Q: What surface does this 63-residue minibinder cover on biotin--[acetyl-CoA-carboxylase] ligase from Phycisphaerae?

Target: MPVIETVPLHCWADRLEALCATLPPLHRVRVMAEIDTTQDLARDSGIGTLVTTDRQRAGRGQRGNRWADTGESGLAFSICLPATNQPERSLVLARALAESLGTLLPDRIEVKPPNDLLVDGRKLAGVLIEQSVGAAVIGIGINVGPVEWDEELEGRAISLAEAGVQCDRLEVLELVLPAVVHAWTGE

Starting binder: MSEEVKKILELVKKADYYKIEKINDDTLKVYFEKNGKKGYFVLRPAGMWALYLEDDFLLKKLE

In silico complex, binder last:
């Protein structure tokens, strides 16, 4: 079995800042080893901010569901962007996310409205959008590495590794971030 | 220089240890440590910056 070479979190901020420089309006990157939720820090930091972490203590999903903490095997990040008055933007974003991940898993990713991405009927990724006061906070969770699922999630969730894709979380973030920003802003 | 950047730089000077490294002609990376917890701040042109914190309370502890 090949061993995935991972980029440690303390190396992420440099690369993400360079990427964000190409993705207006993003211009601030915050990387934390552990935080309650990336959504709250992104909202509090304001438009133009990307937040990511190895571990969320209180991650949340759509409709009050929790986003499972997969530790260093999962990718969680939030971006704060200008709000939109176009309700279709959330679906455009979910489809763009699926398309970007589809370069890793051709023809296997299904968008399940409102904001879930499935592989073989199992949840690979989720999107949470919270809009208020001119801003939108877009949270994305992606199951990347090998995971030992809780009984409640067994058979309901899948990771890129389980689907046969061995990749590093930072590389996944760098892959999807342009697609998400462009889909939300219409650029 | 934004107020956020100025505040961060002032707080970093209160760390147990800090080091400034010039990455290239236009980028500064400032490493800092307080009570064994590490972070760094990268400052680039046009107001671009990035912050890594090993402990999400690290900057607060410097206040």
């Amino acid at each position: 079995m090949p061993v995935i070479e991972t980029v440690p979190l303390h190396c992420w901020a440099d690369r993400l800042e360079a990427l964000c420089a190409t993705l207006p309006p993003l211009h601030r990157v915050r990387v934390m080893a552990e935080i309650d939720t990336t959504q709250d820090l992104a909202r509090d930091s304001g438009i133009g901010t990307l937040v990511t972490t190895d571990r969320q203590r209180a991650g949340r999903g759509q409709r009050g569901n929790r986003w499972a903490d997969t530790g260093e095997s999962g990718l969680a990040f939030s971006i704060c962007l200008p709000a939109t008055n176009q309700p279709e933007r959330s679906l455009v974003l979910a489809r763009a996310l699926a398309e970007s991940l589809g370069t890793l898993l051709p023809d296997r990713i299904e968008v399940k409205p409102p904001n879930d991405l499935l592989v073989d009927g199992r949840k690979l990724a989720g999107v949470l959008i919270e809009q208020s006061v001119g801003a939108a906070v877009i949270g994305i969770g992606i199951n990347v590495g090998p995971v030992e699922w809780d009984e409640e999630l067994e058979g309901r969730a899948i990771s890129l590794a389980e689907a046969g894709v061995q990749c590093d979380r930072l590389e996944v973030l760098e892959l999807v971030l342009p697609a998400v920003v462009h889909a939300w802003t219409g650029e | 220089m934004s107020e956020e950047v100025k505040k961060i730089l002032e707080l970093v000077k209160k760390a147990d240890y800090y080091k400034i490294e010039k990455i290239n002609d236009d980028t500064l990376k400032v490493y800092f440590e307080k009570n064994g917890k590490k972070g760094y701040f990268v400052l680039r042109p046009a107001g671009m910056w990035a912050l890594y914190l090993e402990d999400d309370f690290l900057l607060k502890k410097l206040e």

A: It covers an exposed strand, the neighbouring helix and nearby loops. The binder's fourth strand pairs with the target's backbone from His27 to Ala33. All structures and outcomes here are computed, not measured.

Q: Met48, on that fourth strand, touches target Glu17, Cys20, Ala21 and His27. Is arginine in its place likely to strengthen binding?

A: Yes, likely, and this design becomes the baseline. Arg48 rests against target Glu17 and Ala21 and forms a salt bridge to Glu17. Matching that negative charge probably helps.

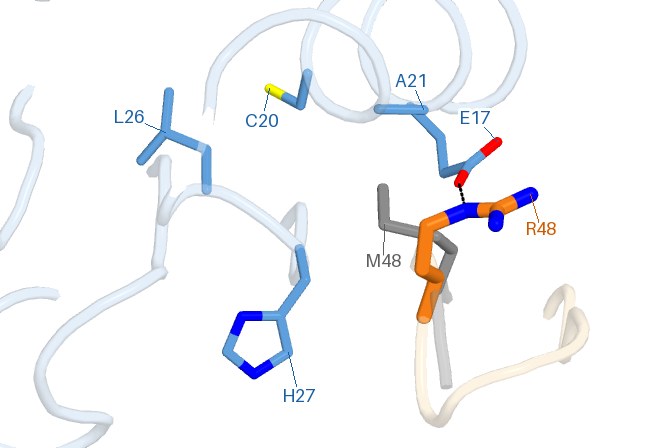
Arginine (orange) in place of Met48 (gray), with target Glu17, Ala21 and His27 in blue. The close-ups each come from a single predicted structure, whose polar contacts are dashed; the discussion ignores those that don't recur across predictions.

Q: Tyr40 touches target His10 and Ala13, Arg44 bridges to target Asp14 and Glu17, and Tyr52 meets target Leu9, His10 and Val31. Tell me whether asparagine, valine and phenylalanine in their respective places leave binding better or worse.

A: Far worse, by prediction, with no reliable placement. Lost helix contacts may matter, but no replacement can be singled out.

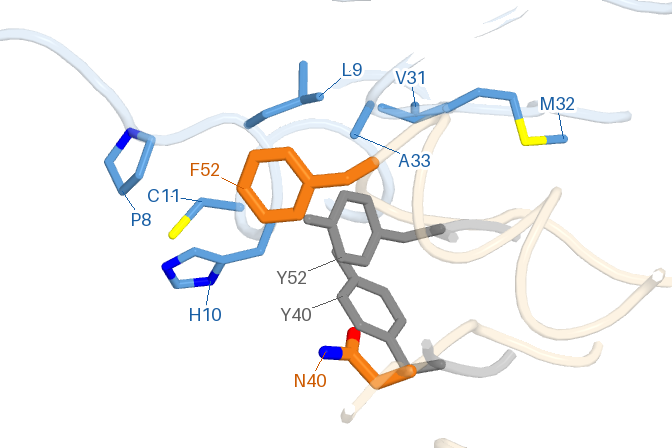
Asn40 and Phe52 overlaid on the earlier pose, near target Leu9, His10 and Val31.

Q: Leu51 makes backbone hydrogen bonds with target Val29 and Val31. State how phenylalanine in its place alters the interaction.

A: The predicted interaction is greatly diminished, and the docking is uncertain. A bulky ring may disturb the strand pairing.

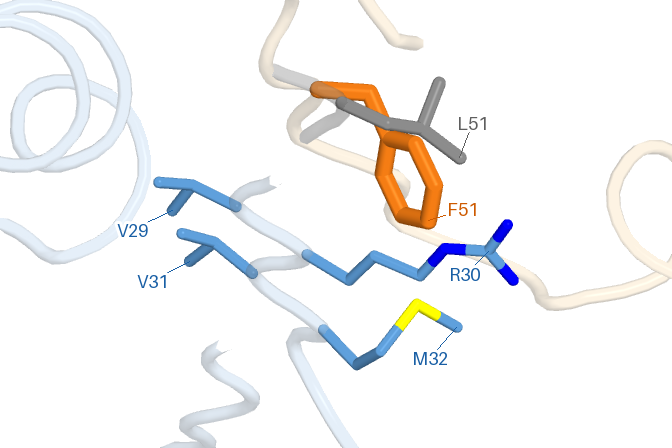
Phenylalanine in place of Leu51, beside target Val29 through Met32.

Q: Leu53 pairs with target Val31 and Ala33 and leans on Met32. With aspartate in its place, should we expect improvement?

A: No, expect a steep decline, with no settled arrangement. A charge probably suits the target's nonpolar Met32 poorly.

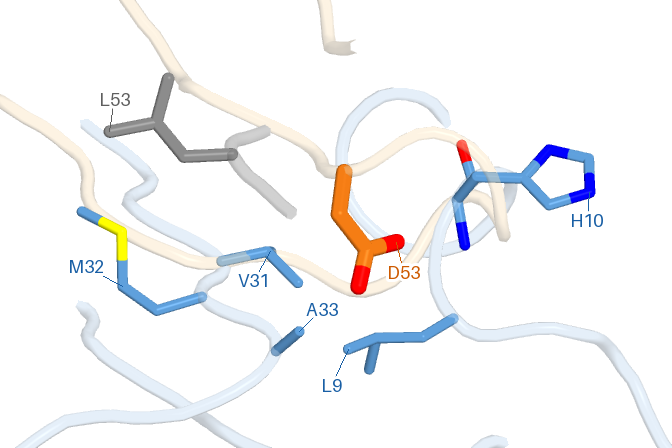
Asp53 overlaid on the earlier pose, near target Val31, Met32 and Ala33.

Q: Glu4, in the binder's first helix, bridges to target Arg30. Is tyrosine in its place likely to strengthen binding?

A: No, it probably weakens it greatly. No dependable complex emerges, perhaps because the charge pairing is gone.

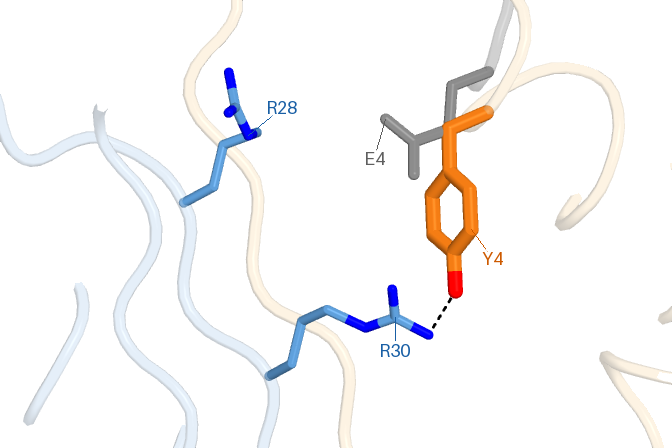
Tyrosine in place of Glu4, near target Arg28 and Arg30.

Q: Lys29, on the binder's second strand, bridges to target Asp14. Does methionine in its place leave binding better or worse than the baseline?

A: Worse, as modelled. Met29 finds no lasting partner and binder Tyr40 loses target His10, although binder Ala50 and Leu59 gain contacts. The missing salt bridge is a plausible cause.

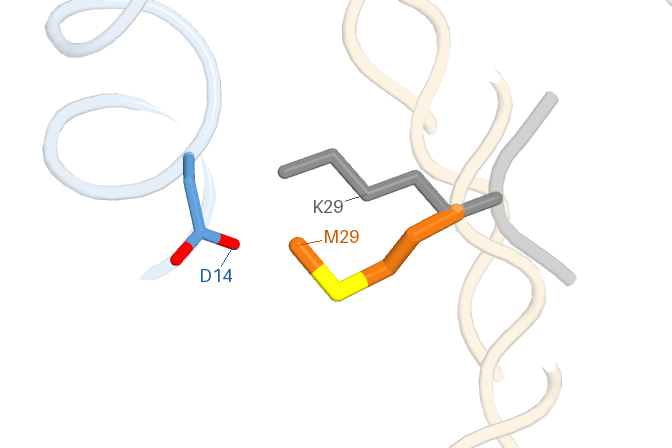
Methionine in place of Lys29, with target Asp14.

Q: Glu4 pairs with target Arg30, Ala50 sits against target Ala13 and Glu17, and Leu53 against target Met32. State how leucine, serine and phenylalanine in their respective places alter the interaction.

A: It is predicted to be sharply diminished. The binder's position is unresolved, and the three effects cannot be separated.

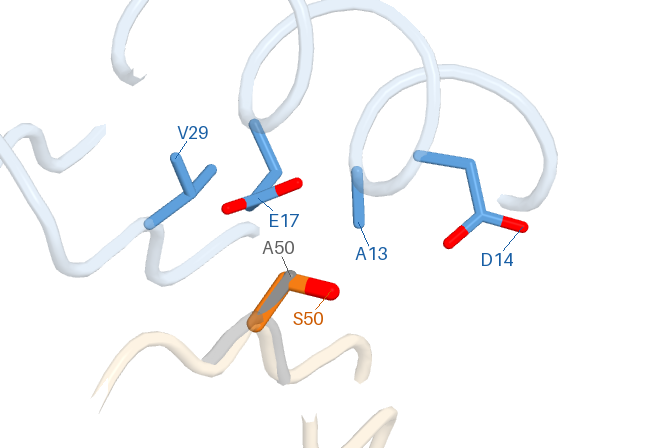
Serine in place of Ala50, near target Ala13, Glu17 and Val29.

Q: Tyr40 and Ala50 face the target helix, while the binder's loop residue Glu54 grazes target Ala33. If we put aspartate, valine and isoleucine in their respective places, should we expect improvement?

A: No, expect a large decline, without a trustworthy fit. Asp40 might repel target Asp14, or Val50 might crowd the helix.

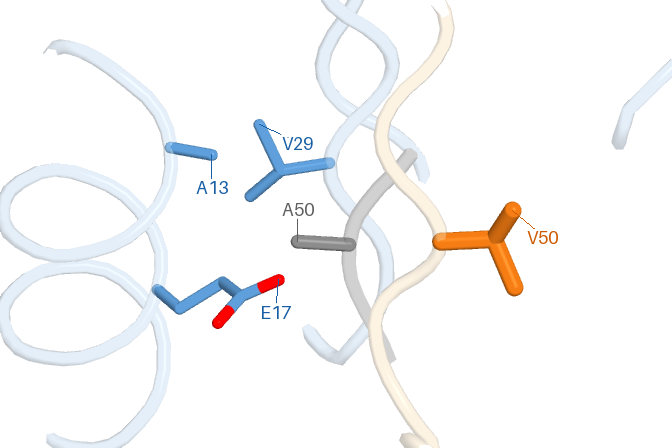
Valine in place of Ala50, near target Ala13, Glu17 and Val29.

Q: Trp49 pairs with target His27 and Val29 and lies against Arg28 and Arg30. Is glutamine there likely to strengthen binding, alongside lysine in place of helix-facing Tyr40 and phenylalanine in place of strand-pairing Leu51?

A: No, it probably weakens it severely, leaving no clear binding mode. Phe51 fares badly alone, so this says little about the others.

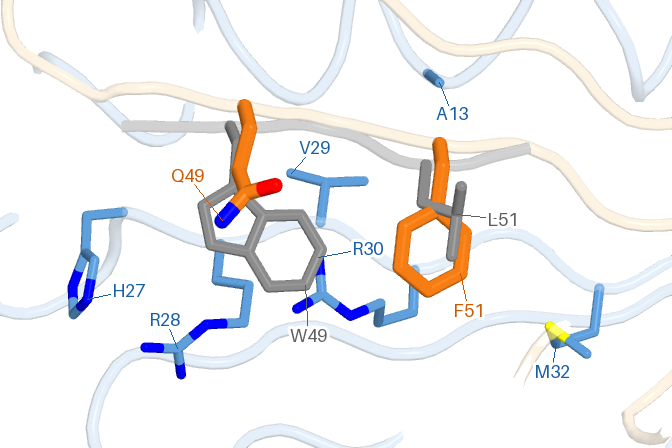
Gln49 and Phe51 beside target Arg28, Val29 and Arg30.

Q: Glu4 and Trp49 both reach target Arg30, and Arg44 reaches target Asp14 and Glu17. Is binding better or worse with arginine in place of Glu4, lysine in place of Arg44 and histidine in place of Trp49?

A: Much worse in the prediction, with no contacts that can be trusted. Repulsion between Arg4 and the target's arginines is one possible contributor.

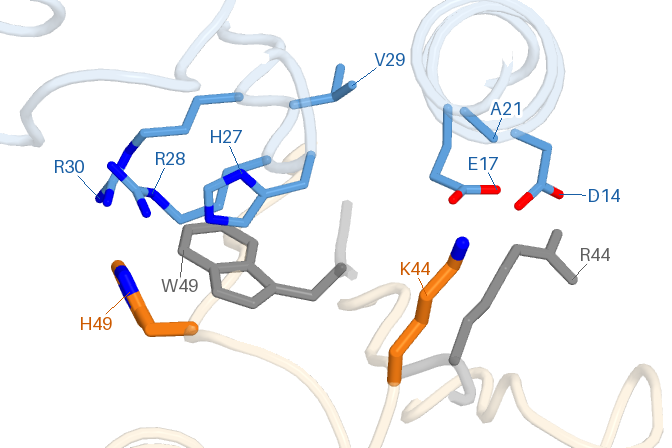
Lys44 and His49 overlaid on the earlier pose, near target Glu17, Arg28 and Arg30.

Q: Asp56, in a binder loop, bridges to target Arg57. State how methionine in its place alters the interaction.

A: The computed interaction is greatly diminished, with no definite placement. A neutral side chain cannot keep the salt bridge, which probably matters.

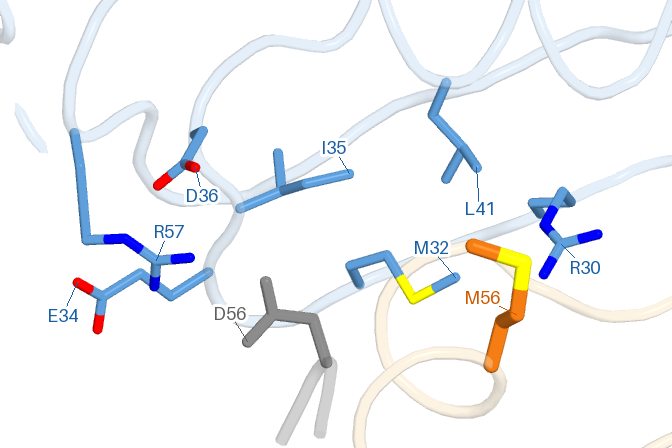
Met56 overlaid on the earlier pose, near target Ile35 and Arg57.

Q: Ala50 touches the target helix, Leu51 its strand and Asp56 its Arg57. With isoleucine, valine and tryptophan in their respective places, should we expect improvement?

A: No, expect a decline. The binder docks differently: Ile50 meets target Glu130, Val51 pairs with target Gln131, and Trp56 touches target Gln131 and Ser132. Together, the replacements seem to disfavor the original site.

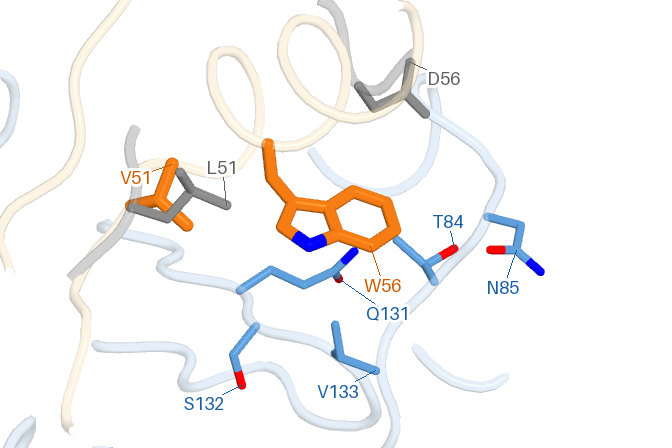
Val51 and Trp56 near target Gln131 and Ser132, with the earlier binder overlaid on this pose.

Q: Is glutamate in place of Asp56, the partner of target Arg57, likely to strengthen binding?

A: Yes, likely by a large margin, and it joins Arg48 in the baseline. Glu56 keeps the salt bridge and also touches target Ile35, suggesting that the same charge with longer reach fits better. Binder Ala50 regains target Val29, while Tyr40 loses its hydrogen bond to target His10.

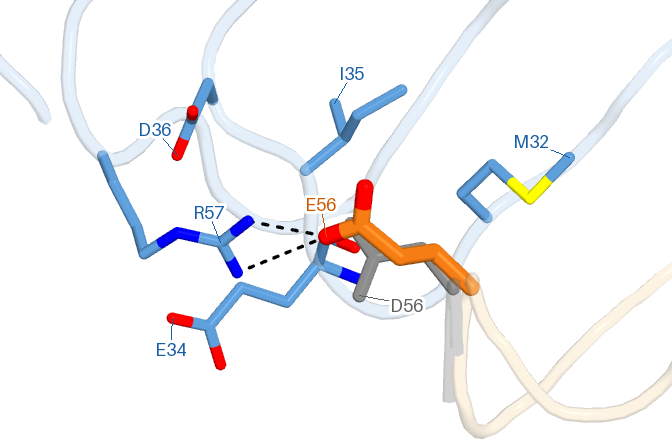
Glutamate in place of Asp56, near target Ile35 and Arg57.

Q: Tyr40 now touches target Ala13 and hydrogen-bonds to Asp14, while binder Tyr17 and Phe41 have no persistent target contact. Is binding better or worse with arginine, lysine and glycine in their respective places?

A: Better, by prediction, and all three enter the baseline. Arg40 hydrogen-bonds to target His10, Gly41 skims target Asp14, and Lys17 has no regular partner. Binder Val42 and Tyr52 gain target Glu17 and Ala33 respectively, Glu4 switches to target Arg28, and Arg44 loses target Asp14. The fit along the helix may improve, but no single replacement can take the credit.

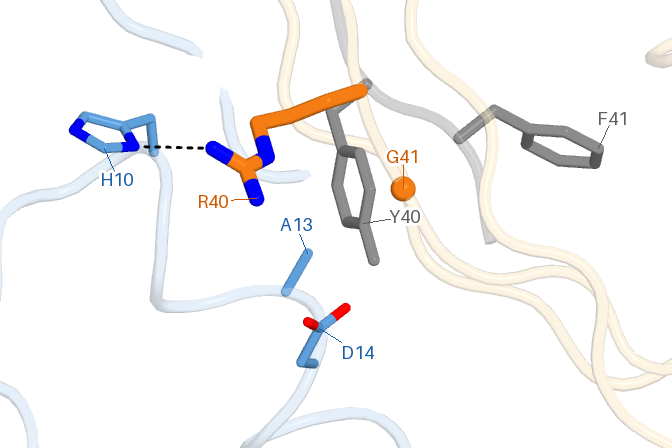
Arg40 and Gly41 beside target His10, Ala13 and Asp14.

Q: Arg48 bridges to target Glu17 and touches Ala21 and His27. State how restoring methionine alters the interaction.

A: The modelled interaction is strongly diminished, and the complex becomes uncertain. This supports the inference that the bridge to Glu17 matters.

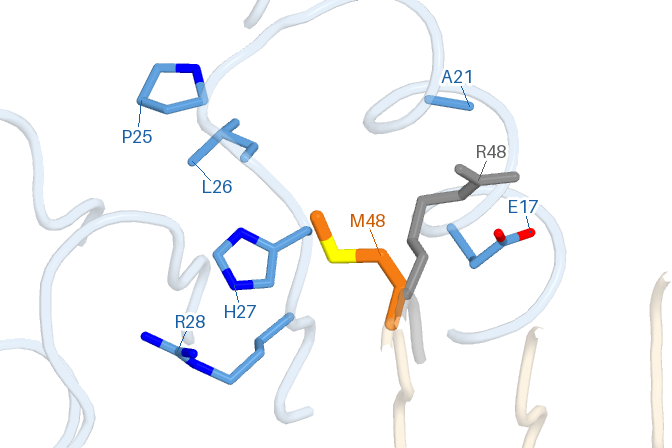
Met48 overlaid on the earlier pose, near target Glu17, Ala21 and His27.

Q: Leu53 still pairs with target Val31 and Ala33 and touches Met32. With proline in its place, should we expect improvement?

A: No, expect a steep decline, with no convincing docking. Proline lacks a backbone amide hydrogen, so it probably disrupts the pairing.

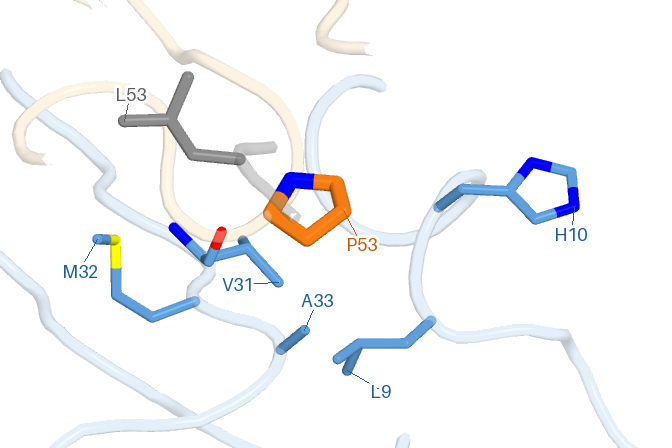
Pro53 overlaid on the earlier pose, near target Val31, Met32 and Ala33.

Q: Which design is best overall?

A: The one carrying Lys17, Arg40, Gly41, Arg48 and Glu56. Its interface is confidently modelled, and it is predicted to bind far better than the start.

Sequence: MSEEVKKILELVKKADKYKIEKINDDTLKVYFEKNGKKGRGVLRPAGRWALYLEDEFLLKKLE

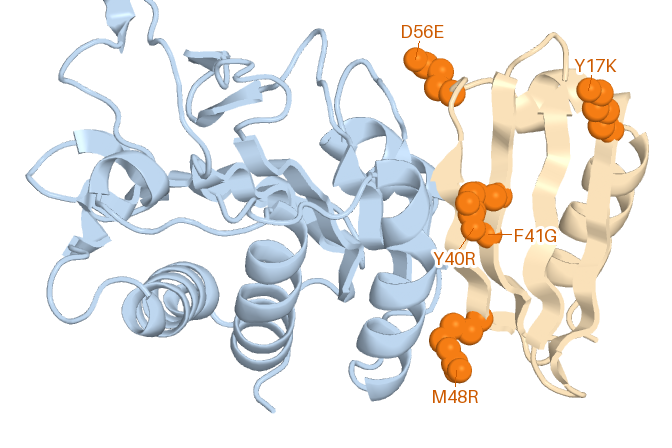
The whole complex, with the target pale blue, the binder pale orange and the replaced side chains as orange spheres.

Q: What does this target want from a binder?

A: The predictions favor a strand paired through binder Trp49, Leu51 and Leu53, with leucine preferred at the latter two. Small Ala50 and aromatic Trp49 and Tyr52 supply packing, though none is varied alone.

Around that strand, they favor complementary charges: binder Arg44 and Arg48 for target Glu17, Lys29 for target Asp14, Glu4 for target Arg28 or Arg30, and Glu56 for target Arg57. Arg40 by target His10 is supported only in combination. They disfavor removing the charge at binder position 4, 29, 48 or 56, placing phenylalanine at 51, or placing aspartate or proline at 53.